Engineer: The surface this minibinder covers combines strands, neighboring helices and loops on a DUF1840 domain-containing protein from Chromatiales.

The target sequence is: MLVTFHSKDSASVTLFGQVAVQLLHMMGHSGKVPGALYAEDVAKHLASLQEKMQYWPEESIMAKTGHSPDSSVSLHHRALPLMELLQKAVAGQSNVSWDKG

The 78-residue starting binder is: NNNEELEEGLRMLELVRKAIKTQFKVYVLLYKKGKMSAREIIRFLFNEVKKEGVIPPSMDKELLKLIIEIAKQIEAAA

Here is the predicted structure of the unmutated complex.
């Protein structure tokens, strides 16, 4: 599935479902789709994600060409657009929601 | 029912475009630094999309065409 995140303070962010569910778990959420965070809760979920990302082992981008595609793009890179959306939502005191498209 | 499946497949292709374009700057960086070739990016993205199970095998050519188009945009942006 594909998952799209929405906030009033930024453009929507669409992620592959495997990545989206993993990031939601790192935020301390169940990973259920669809879902939402109230604006007052966004900061704590962002802080959880930031902490978990800080300890996430960085995968090698130099994995063999075409042989290990999952290791070619790090979770840190994949998380950046969602983290930006959450940061802007905290600053703007906005709810965040997500759905299957 | 066949029209419904085609319309859903086309809708899914547009969502796939959005998901890939969300990471566009990352792919440009990886390409520019020589970390991934255009062919490697195409293969990676095709496999990632097929893992999501949202594109039927009957639309694999359309999916590949979409990914090649994006790879050309990555090359042009680098």
């Amino acid at each position: 599935m594909l998952v799209t995140f929405h906030s009033k303070d930024s453009a929507s962010v669409t992620l592959f479902g495997q990545v989206a569910v993993q990031l939601l778990h790192m935020m301390g959420h169940s990973g259920k789709v669809p879902g939402a965070l109230y604006a007052e809760d966004v900061a704590k979920h962002l802080a959880s994600l930031q902490e978990k990302m800080q300890y996430w082992p960085e995968e090698s981008i130099m994995a063999k060409t075409g042989h290990s595609p999952d290791s070619s793009v790090s979770l840190h890179h994949r998380a950046l657009p969602l983290m930006e959306l959450l940061q802007k939502a905290v600053a703007g005191q906005s709810n965040v929601s997500w759905d299957k498209g | 029912n066949n029209n419904e499946e085609l319309e859903e497949g086309l809708r899914m292709l547009e969502l796939v475009r959005k998901a890939i374009k969300t990471q566009f700057k990352v792919y440009v960086l990886l390409y520019k630094k020589g970390k991934m070739s255009a062919r490697e990016i195409i293969r990676f993205l095709f496999n990632e999309v097929k893992k999501e199970g949202v594109i039927p095998p009957s639309m694999d050519k359309e999916l590949l065409k979409l990914i090649i188009e994006i790879a050309k945009q990555i090359e042009a942006a680098a």

How do they meet?

Analyst: The binder's first helix lies across target residues T14, F16, H77 and R78, while its second reaches the target's M1, F16, V73 and R78. All the structures and effects here are computed from models of the interface, with nothing measured.

Engineer: Each candidate is compared with the parent sequence, the best design so far. What does V to T at position 49 do?

Analyst: Predicted affinity is about the same, so the parent sequence stays. V49, in the binder's second helix, rests against target F16, whereas the more polar threonine only grazes it. Binder L15 and A19 gain contacts with target L2 and L15, respectively, which may compensate.

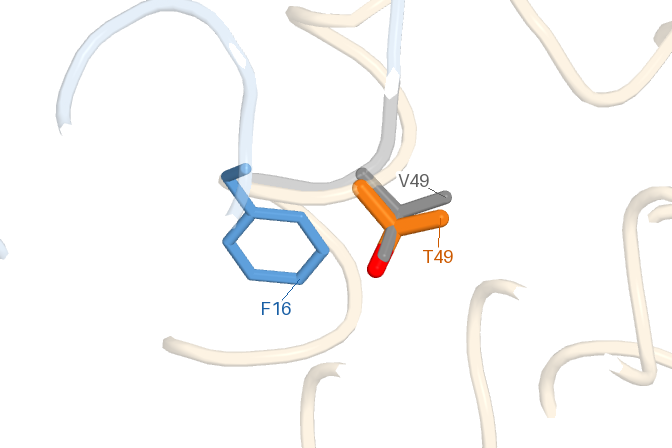
V to T at binder position 49 beside target F16, with the old side chain gray, the new one orange and target residues blue. The close-ups each come from a single predicted structure, whose polar contacts are dashed; the discussion ignores those that don't recur across predictions.

Engineer: What about K to Q at position 18, N to L at 47, E to H at 48 and V to I at 49?

Analyst: Predicted affinity decreases sharply, and no reliable bound arrangement emerges. In the parent sequence, K18 meets target T14, E48 and V49 meet target F16, and N47 has no steady partner. Binder E48 also forms a salt bridge with target R78. Losing that charge pair could hurt, but the substitutions cannot be separated.

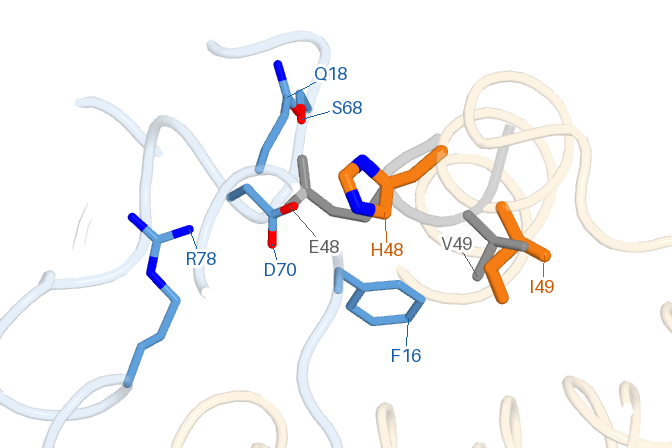
E to H at position 48 and V to I at 49, with target F16, Q18 and R78.

Engineer: And M to Y at position 36, E to G at 40, R to E at 43 and V to M at 49?

Analyst: That set is computed to be strongly unfavorable, leaving the binder's placement uncertain. Its loop residue M36 originally touches target S72 and V73, while its E40 and R43 make no lasting contact. Glycine may destabilize the second helix, or methionine may crowd target F16.

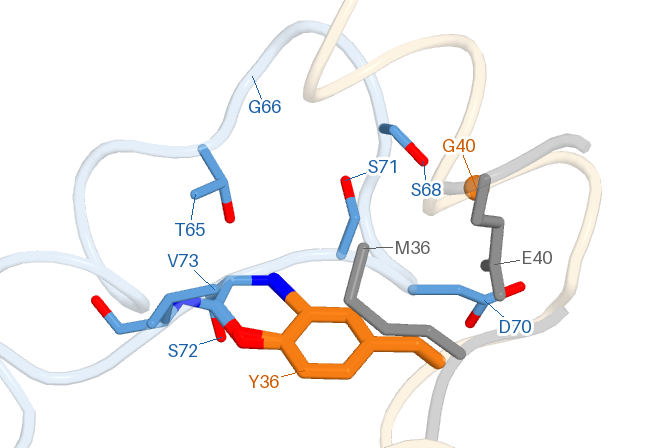
M to Y at position 36 and E to G at 40, with target D70, S72 and V73.

Engineer: Take L to Y at position 15, L to I at 30, F to M at 44 and E to W at 48.

Analyst: Predicted affinity decreases greatly, with no trustworthy complex to inspect. Beforehand, binder L15 contacts target G101, binder L30 skims target S72 and V73, and binder F44 leans on that same valine. Tryptophan cannot keep the salt bridge to target R78, which is one of several possible causes.

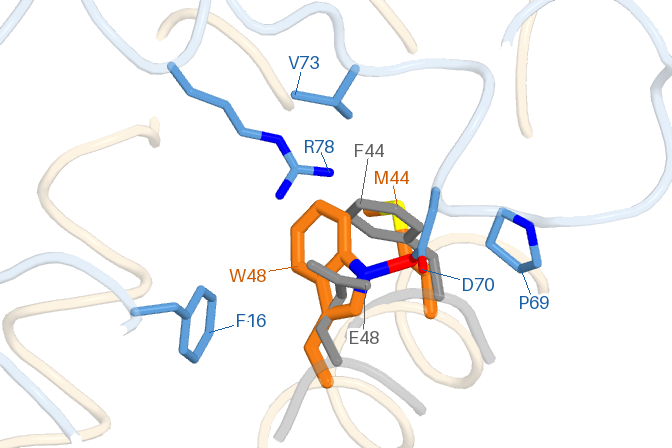
E to W at position 48 and F to M at 44, with target F16, V73 and R78.

Engineer: How about E to K at position 7, T to N at 22, Q to E at 23 and K to E at 72?

Analyst: Predicted affinity increases, and this becomes the parent sequence. In the first helix, Q23 hydrogen-bonds to the backbone of target R78; E23 instead forms a salt bridge with that arginine and also touches target F16. Binder N22 keeps the hydrogen bond to target T14's backbone but loses target P81, and binder A19 gains target L15. Positions 7 and 72 have no steady partners. The new charge pair is a plausible explanation, though it is not isolated.

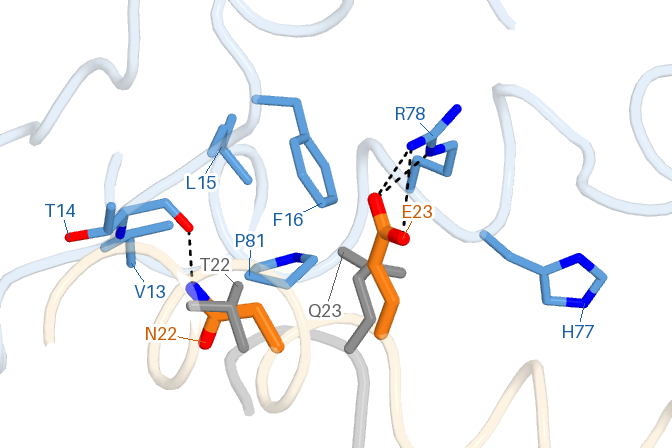
T to N at position 22 and Q to E at 23, with target T14, F16, R78 and P81.

Engineer: From there, what follows from A to F at position 19 and E to Q at 23?

Analyst: The pair is computed to be highly unfavorable, and the binder has no dependable placement. Its A19 nestles against target T14, L15 and F16, where a phenyl ring probably lacks room. Glutamine removes the charge facing target R78, but the starting binder docks with Q23, which casts more suspicion on position 19.

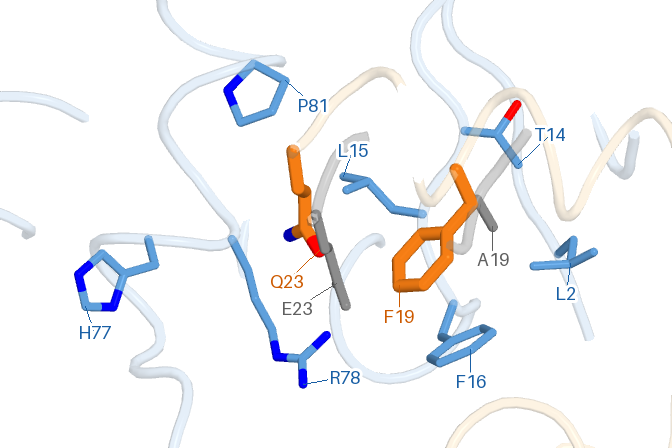
A to F at position 19 and E to Q at 23, with target T14, L15, F16 and R78.

Engineer: What happens with V to S at position 26 and M to T at 36?

Analyst: Predicted affinity decreases. Binder position 26 still meets target H77, though serine offers less nonpolar surface. In the binder's loop, M36 now lies against target P69, while threonine merely brushes target S71. Poorer packing at either site could be responsible.

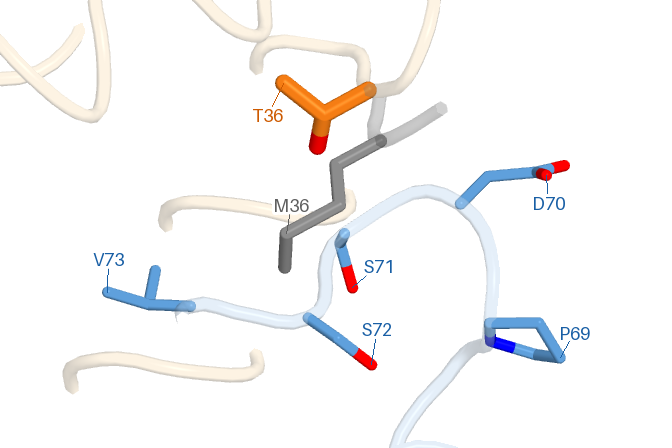
M to T at position 36, with target P69, S71 and V73.

Engineer: And V to I at position 26 alone?

Analyst: This substitution is computed to be favorable and joins the parent sequence. Isoleucine retains the contact with target H77 and extends to target R78. Its extra carbon likely fills space beside the first helix, since even arginine has a nonpolar stretch to lie against.

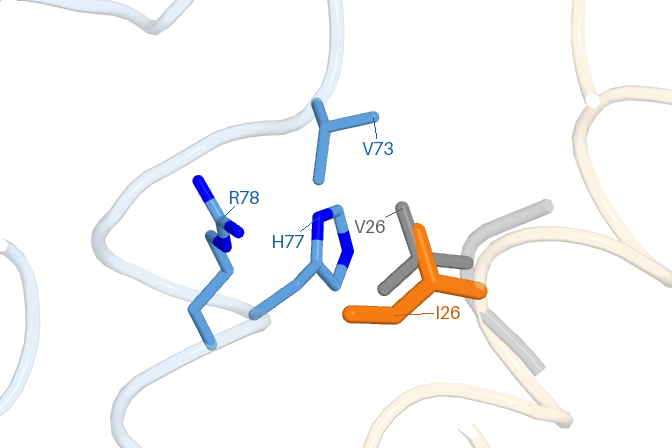
V to I at position 26, with target V73, H77 and R78.

Engineer: Consider K to A at position 18 with V to T at 49.

Analyst: Here predicted affinity decreases. Binder position 18 has only a glancing contact with target T14 either way, and threonine again loosens the contact with target F16. That threonine is neutral in the starting binder, so losing the lysine may matter, but the parent sequence differs and the contacts do not settle it.

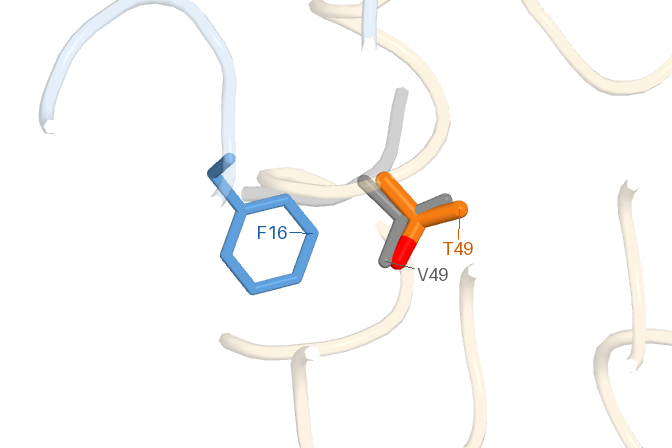
V to T at position 49, with target F16.

Engineer: What of N to H at position 22 and L to A at 29?

Analyst: Predicted affinity is essentially unchanged, so neither is kept. Histidine preserves the hydrogen bond to target T14's backbone, adds another to target S12's backbone and lies against target V13 and T14. Binder K18 also bonds to that serine, while position 29 has no steady contact. The added contacts bring no evident net benefit.

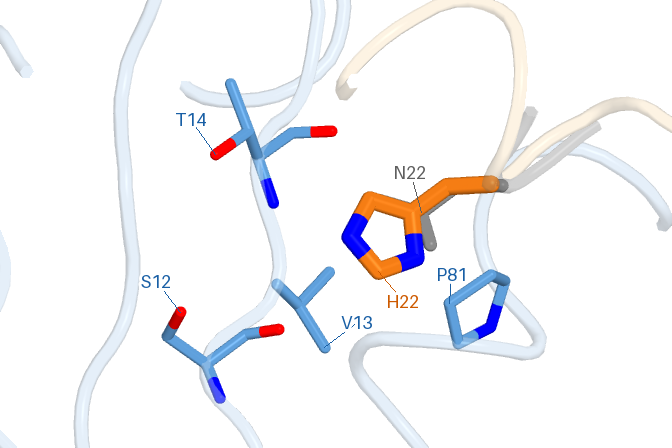
N to H at position 22, with target S12, V13 and T14.

Engineer: Suppose the candidate has E to R at position 23 and E to K at 48.

Analyst: Predicted affinity decreases steeply, and the complex cannot be modelled with confidence. Both binder glutamates pair with target R78 in the parent sequence, and E48 also hydrogen-bonds to target Q18. Putting positive charges around that arginine probably turns attraction into repulsion.

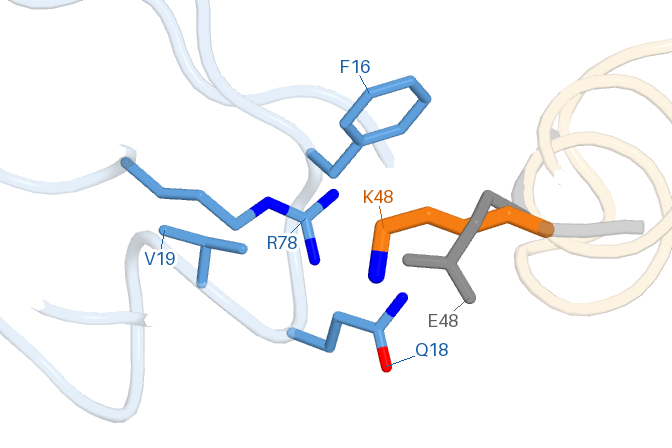
E to K at position 48, with the candidate overlaid on the parent sequence's pose beside target F16, Q18 and R78.

Engineer: How does F to S at position 44 fare?

Analyst: It is computed to be very unfavorable by itself. The binder's ring covers target D70 and V73 from the second helix, whereas serine meets target S71. Elsewhere, binder E23, I26 and E48 lose their respective contacts with target F16, R78 and Q18. The large ring therefore seems to help seat both helices.

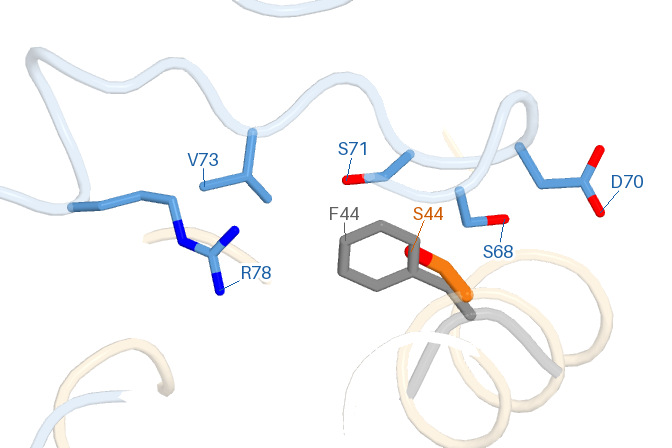
F to S at position 44, with target D70, S71 and V73.

Engineer: What about E to N at position 23, M to I at 36, I to L at 67 and Q to K at 73?

Analyst: There is a large decrease in predicted affinity. Binder N23 trades the salt bridge with target R78 for a hydrogen bond to target H77's backbone. Binder I36 settles against target P69, which methionine only skims here, and the third-helix positions 67 and 73 lack steady contacts. Despite gains elsewhere, binder V16, I26 and F44 lose target L2, R78 and V73, respectively. The missing charge may contribute to that shift.

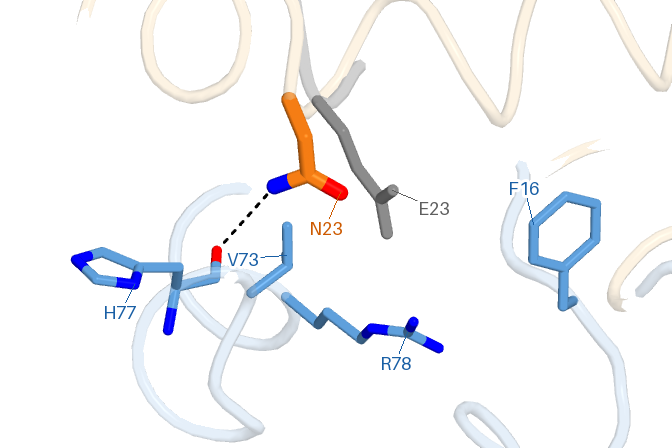
E to N at position 23, with target F16, H77 and R78.

Engineer: And N to T at position 22 with P to E at 57?

Analyst: Predicted affinity increases, and both enter the parent sequence. The restored threonine keeps the hydrogen bond to target T14's backbone and regains target P81, plausibly through its methyl group. Binder loop position 57 has no steady contact before or after, though an effect through charge or flexibility remains possible.

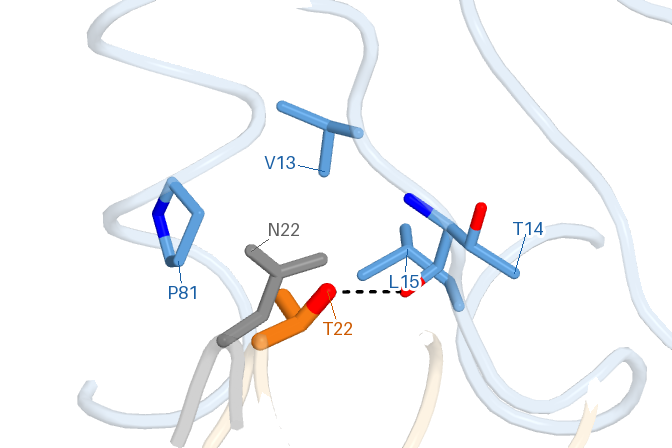
N to T at position 22, with target T14 and P81.

Engineer: What does A to R at position 19 give?

Analyst: The substitution is computed to be severely unfavorable, with no convincing docked structure. Alanine fits closely against the target strand at T14, L15 and F16. A long, charged side chain probably cannot fit there, consistent with the phenylalanine candidate.

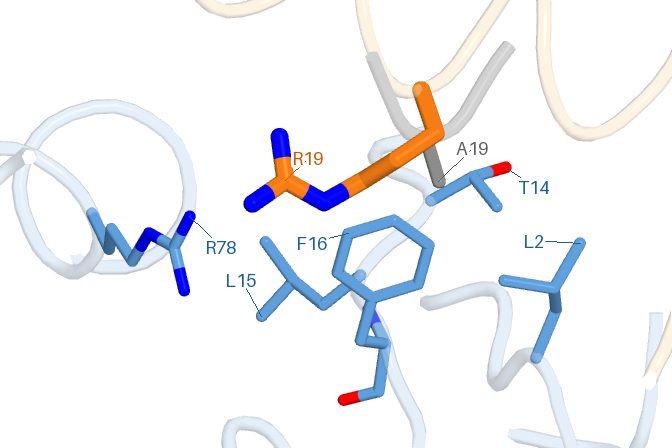
A to R at position 19, with target T14, L15 and F16.

Engineer: How about E to D at position 40 and E to R at 52?

Analyst: Predicted affinity decreases markedly. Binder E52 hydrogen-bonds to the backbone of target M1, G17 and Q18; arginine loses those bonds and, while still touching target F16, brings positive charge near target R78. Binder E40 rests on target P69, whereas aspartate sits near the negative target D70. Either repulsion, or the lost bonds, could outweigh the packing gained by binder Y27 and V54.

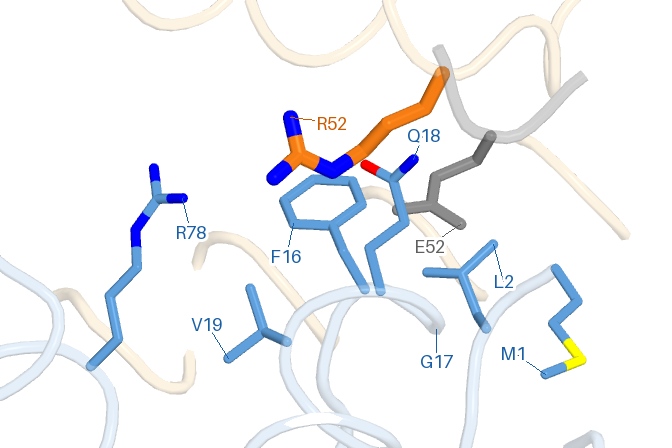
E to R at position 52, with target M1, F16, G17, Q18 and R78.

Engineer: Take A to I at position 19, I to F at 20, E to W at 23 and E to T at 52.

Analyst: Together they are computed to be strongly unfavorable, and the binding geometry is unresolved. All the original residues touch target F16. Enlarging positions 19, 20 and 23 probably crowds it, while replacing the glutamates removes a partner for target R78 and may break the backbone hydrogen bonds. No single substitution can be blamed.

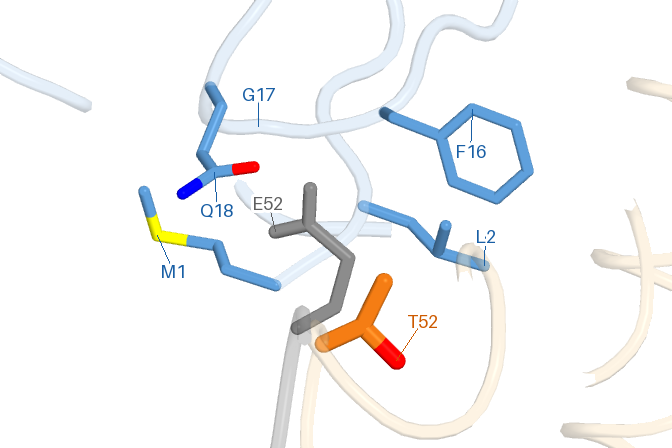
E to T at position 52, with target M1, F16, G17 and Q18.

Engineer: Which design comes out best overall?

Analyst: The one carrying E to K at position 7, Q to E at 23, V to I at 26, P to E at 57 and K to E at 72, with threonine back at 22. Its predicted affinity is far above the starting binder's, and its interface is modelled with confidence.

Its sequence is: NNNEELKEGLRMLELVRKAIKTEFKIYVLLYKKGKMSAREIIRFLFNEVKKEGVIPESMDKELLKLIIEIAEQIEAAA

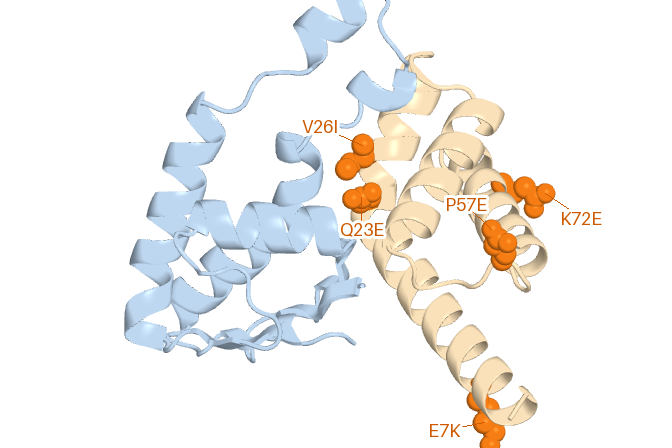
The whole final complex, with the target pale blue, the binder pale orange and side chains that differ from the start as orange spheres.

Engineer: So what does this target want from a binder?

Analyst: The predictions favor glutamates at binder positions 23 and 48 to pair with target R78, and at 52 to hydrogen-bond with target M1, G17 and Q18, although those positions change only alongside others. They also favor nonpolar packing around target F16 from binder A19, I20 and V49, with threonine tolerated at 49 in the starting binder. Threonine appears to suit position 22, reaching both the target's T14 backbone and its P81.

Single substitutions give the clearest predicted preferences: a small alanine at 19, isoleucine at 26 against target H77 and R78, and a bulky phenylalanine at 44 over target D70 and V73. The predictions argue against enlarging position 19, putting a small polar residue at 44, or replacing the acidic side chains near target R78, particularly with positive ones.